Client: The target is the cytotoxic translational repressor of a toxin-antitoxin stability system: MQFRLLLEPEAESTLNSLKELEPKKYKKVLKTLGLLESNPRHPGLNTHKYDDLTGPNKEIVFEAYVENRTPGAFRVFWYYGSKGVINVLAITPHP

The starting design is a 92-residue minibinder: NETDFNILSYALNKSDPEYTLELVLEIYAVMIEDAEDADIEDIEQLIKNMRASIERVEKKSTASPESIEAFKRRMEGFIKRAEEILERKKRQ

Where do they meet?

Consultant: The binder's second helix lies against a helical target surface, where Leu15, Leu30 and Leu35 are bordered by Lys19, Lys27 and Lys31. Its first and third helices reach the target's strand residues Leu6 and Arg4. All structures here are computed, and each effect reflects a prediction model's rating of the interface, not a measurement.

Client: What do E26Y and E33Q do in the second helix?

Consultant: This variant scores far below the start. Binder Glu26 originally forms a salt bridge with target Lys19 and a hydrogen bond with target Tyr26, while binder Glu33 pairs with target Lys27. Losing both charges may explain the drop, but the variant cannot be placed reliably.

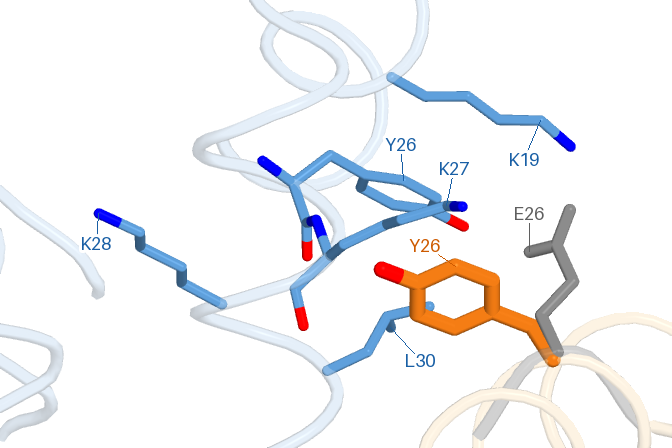
E26Y is overlaid on the parent's pose near target Lys19 and Tyr26, with the old side chain gray, the new one orange and target residues blue. Each close-up shows one of several predicted models, with close polar atoms joined by dashes; some don't hold up in repeat predictions, and the text doesn't count them.

Client: And S9V with E26F?

Consultant: The pair is predicted to be very damaging, leaving the binding geometry uncertain. Ser9, in the binder's first helix, has no steady contact to lose. Suspicion falls on phenylalanine, which cannot reproduce glutamate's polar bonds.

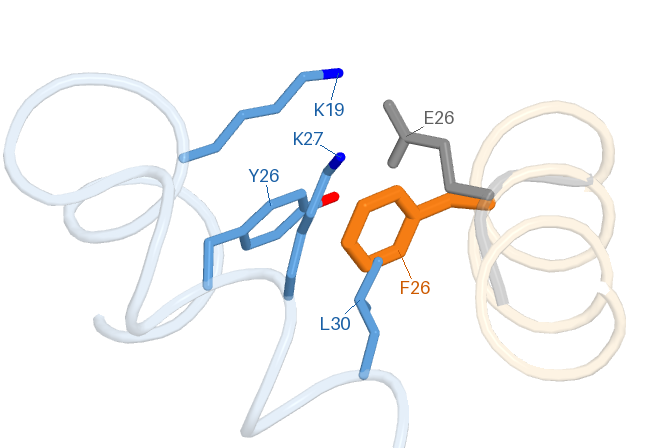
E26F is overlaid on the parent's pose beside target Lys19 and Tyr26.

Client: What about E33P and R56I?

Consultant: They are predicted to be tolerated, without gain, so the parent sequence stays. Proline gives up the bridge to target Lys27, while isoleucine only grazes target Arg4 and removes a positive charge beside it. The effects could cancel, or both could be small.

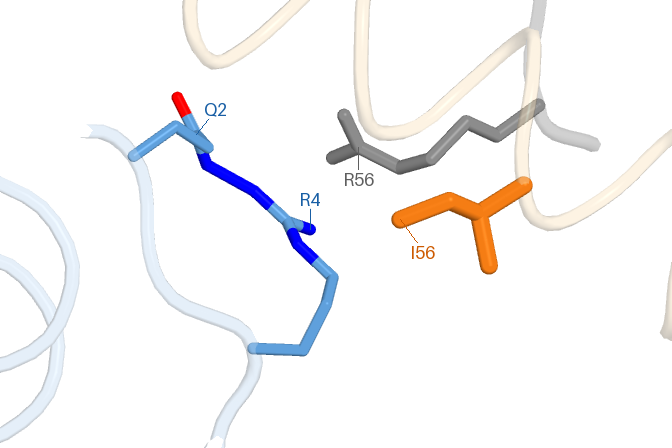
R56I is shown with target Gln2 and Arg4.

Client: How do Y19K and V30W fare?

Consultant: They are predicted to destabilize the complex greatly. The binder's loop residue Tyr19 normally touches target Glu12 and Asn16, and its Val30 nestles against target Leu30 and Lys31. Tryptophan may be too bulky there, though no dependable pose shows which mutation matters.

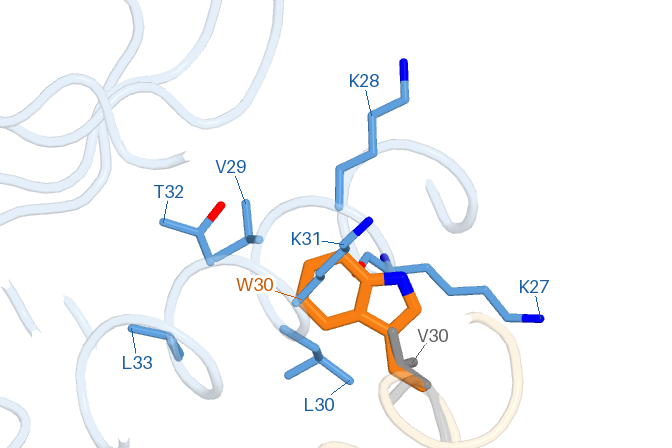
V30W is superimposed on the parent's pose near target Leu30 and Lys31.

Client: L23Y with V30I?

Consultant: That scores far below the parent sequence. Binder Leu23 ordinarily rests on target Leu15. Both mutations enlarge side chains on the contacting helix face, so crowding is plausible, but the new contacts are unresolved.

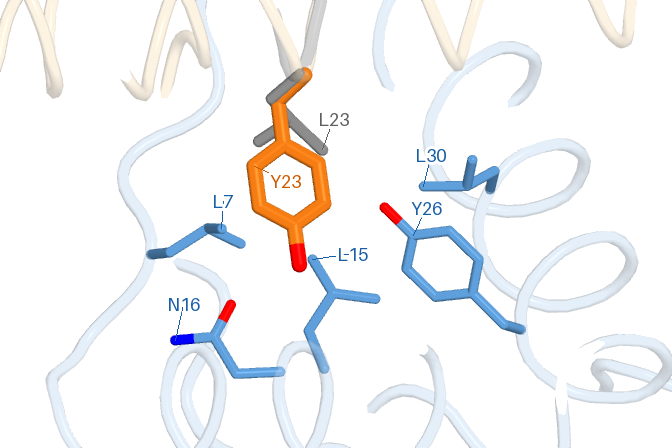
L23Y is laid onto the parent's pose near target Leu15 and Tyr26.

Client: And E26L with R56Q?

Consultant: This is computed to be strongly unfavorable, with no trustworthy placement. Leucine cannot bridge to target Lys19. Since an earlier variant tolerates losing binder Arg56, and every replacement of Glu26 accompanies a large drop, the glutamate is probably important.

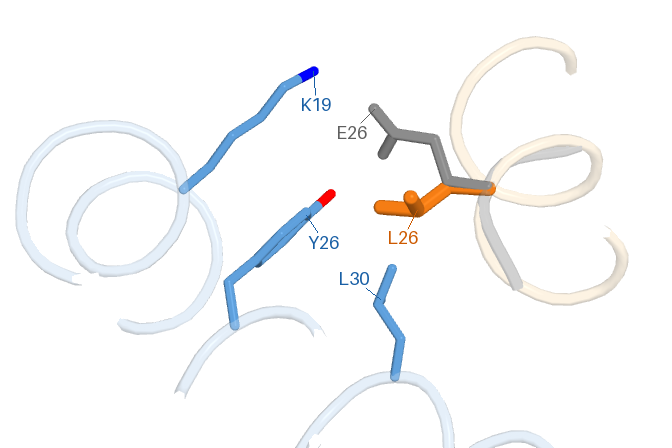
E26L appears on the parent's pose with target Lys19, Tyr26 and Leu30.

Client: What does D34I do alone?

Consultant: It is predicted to stabilize the complex and joins the parent sequence. Isoleucine loses aspartate's salt bridge to target Lys31 but still lies against it, perhaps suiting lysine's hydrocarbon stem. The binder shifts, bringing its Phe5 onto target Leu6 and Asn87, and its Leu12 onto target Pro9.

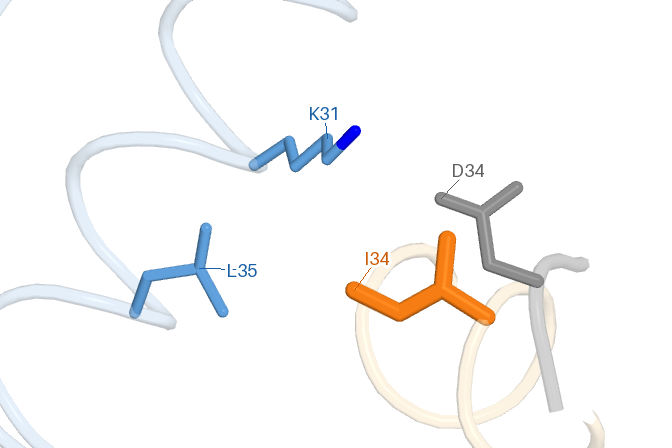
D34I is shown beside target Lys31 and Leu35.

Client: What about adding Y19R and E33Q?

Consultant: The variant scores level with the parent sequence and is not kept. Binder Arg19 retains a hydrogen bond to target Asn16 but approaches the target's like-charged Lys19, and binder Gln33 merely brushes target Lys27. The new first-helix contacts vanish, while binder Lys48 gains a backbone hydrogen bond with target Gln2, possibly compensating.

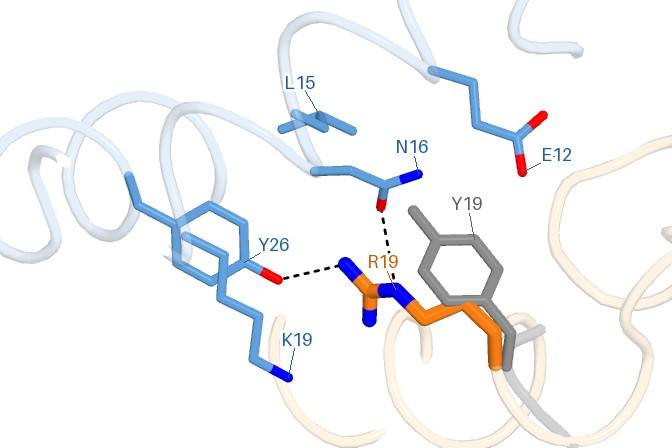
Y19R is shown with target Asn16 and Lys19.

Client: Y28K and E33S?

Consultant: Together they are predicted to be advantageous, and both carry forward. At binder position 28, a hydrogen bond to target Glu37 becomes a salt bridge, while Ser33 gives up the bridge to target Lys27. The new charge pair is a plausible cause, although no variant isolates it.

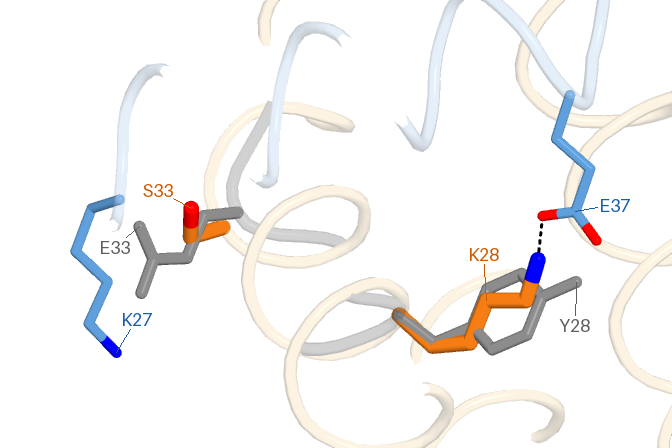
Y28K and E33S are shown with target Glu37 and Lys27.

Client: How about A11M with Y19T?

Consultant: The computed effect is neutral, so neither is retained. Binder position 11 makes no lasting contact either way, and threonine loses tyrosine's contacts with target Glu12 and Asn16 as the pose shifts. Those contacts seem dispensable.

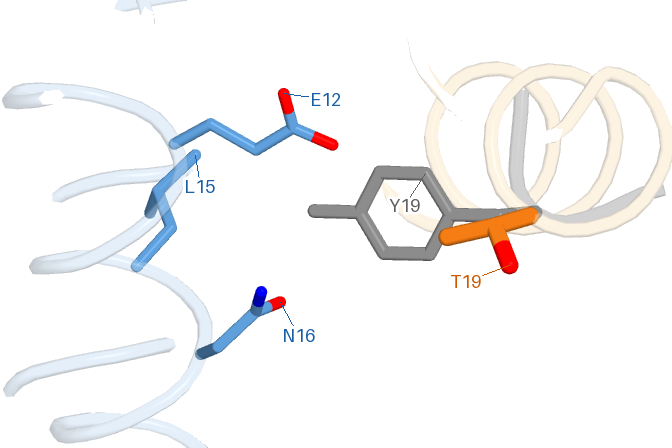
Y19T is shown near target Glu12 and Asn16.

Client: And I27V with A38L?

Consultant: This scores above the parent sequence and replaces it. Binder Val27 keeps contact with target Leu30 but loses Leu33, while the binder's loop residue Leu38 now skims target Leu35 and His42. The pose moves, and these light contacts do not clearly explain the gain.

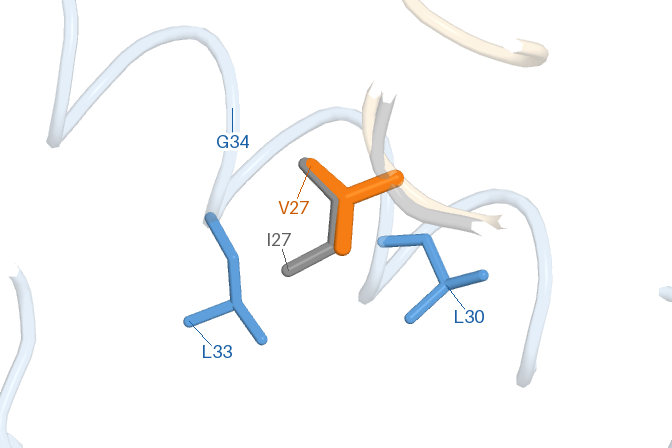
I27V is shown against target Leu30, Leu33 and Gly34.

Client: What do D42A and K48V do in the third helix?

Consultant: They are predicted to destabilize the complex severely. Alanine removes binder Asp42's hydrogen bond to target Asn39, and the backbone hydrogen bond between binder Lys48 and target Gln2 gives way to a faint contact. These polar links may hold the helix in place.

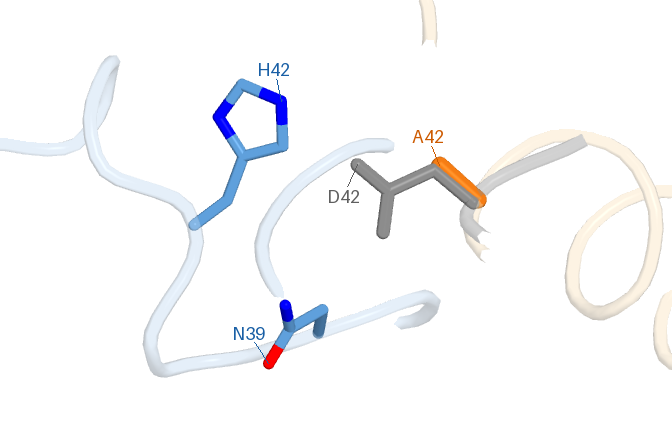
D42A is shown with target Asn39 and His42.

Client: L8I with V27E?

Consultant: That is computed to be unfavorable. Binder Ile8 reaches target Leu7, but binder Glu27 leaves target Leu30 for Gly34 and sits near the target's Glu37. Repulsion and lost hydrophobic packing probably outweigh the added contact.

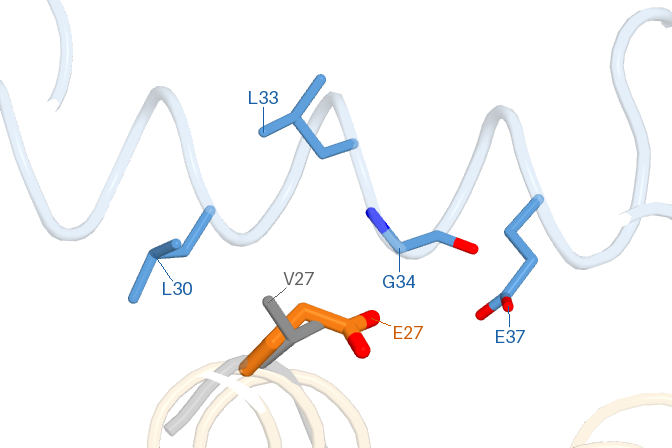
V27E is shown among target Leu30, Gly34 and Glu37.

Client: What about Y19M and V27I?

Consultant: The pair is computed to be favorable and enters the parent sequence. In a shifted pose, binder Met19 trades tyrosine's bond to target Asn16 for nonpolar contact with target Leu7, and the restored Ile27 spans target Leu30 and Leu33. Binder Glu18 and Glu22 gain salt bridges to target Arg4 and Lys19, respectively. Either mutation could contribute.

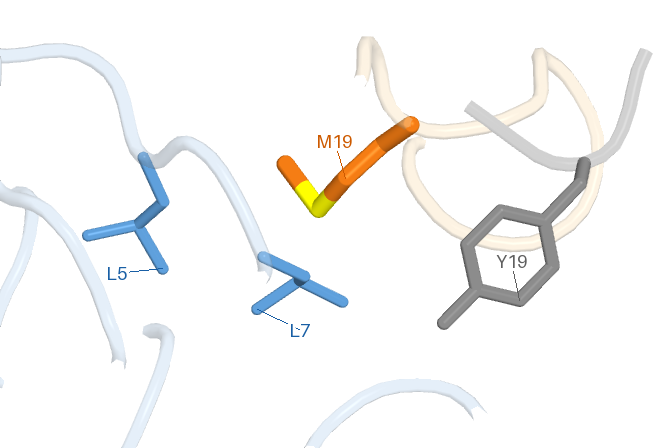
Y19M is shown near target Leu5 and Leu7, with the old binder laid onto the new pose.

Client: M19K with Q45Y?

Consultant: The prediction is that they are highly damaging. Lysine abandons target Leu7, and tyrosine replaces glutamine's packing against target Ser38 with glancing contacts. The binder shifts and loses polar links to target Arg4, Asn39 and Gln2, so the harm may be spread across the interface.

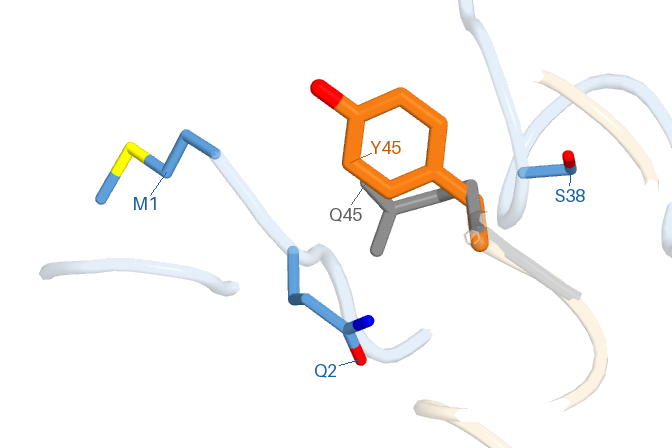
Q45Y is shown beside target Met1, Gln2 and Ser38.

Client: And E22Y alone?

Consultant: It scores below the parent sequence. Tyrosine hardly reaches target Lys19, where glutamate forms a salt bridge. The first helix gains contacts as the binder moves, but its Glu18 and Met19 lose target Arg4 and Leu7. The charge pair may help position that neighboring loop.

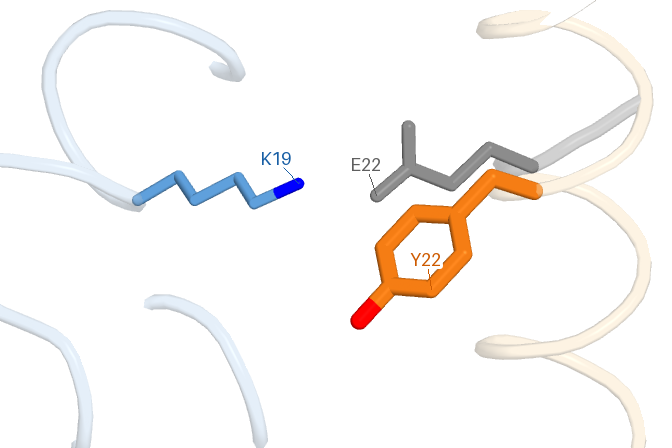
E22Y is shown with target Lys19.

Client: Which design is best overall?

Consultant: The one carrying Y19M, Y28K, E33S, D34I and A38L, which scores far above the start and has a confidently predicted interface: NETDFNILSYALNKSDPEMTLELVLEIKAVMISIAEDLDIEDIEQLIKNMRASIERVEKKSTASPESIEAFKRRMEGFIKRAEEILERKKRQ

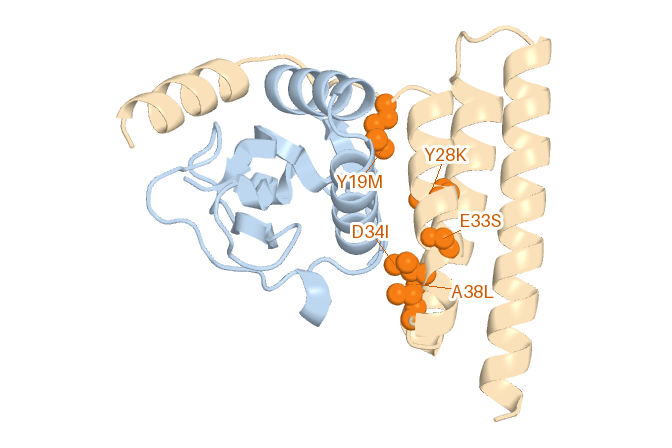
The whole complex shows the target in pale blue and the binder in pale orange, with side chains that differ from the start as orange spheres.

Client: So what does this target want from a binder?

Consultant: The predictions favor a helix with a nonpolar face and complementary charges around it. Binder Ile27, Val30, Met31 and Ile34 cover the target from Leu30 to Leu35, while binder Met19 meets target Leu7. They favor acids at binder positions 22 and 26 facing target Lys19, an acid at 18 facing target Arg4, and lysine at 28 facing target Glu37. Polar side chains are worth keeping at binder positions 42, 45 and 48, whereas 33 appears permissive.

Avoid replacing the binder's Glu22 or Glu26 and, less certainly because those mutations come in pairs, putting an acid at 27, lysine at 19 or extra bulk at 23 and 30.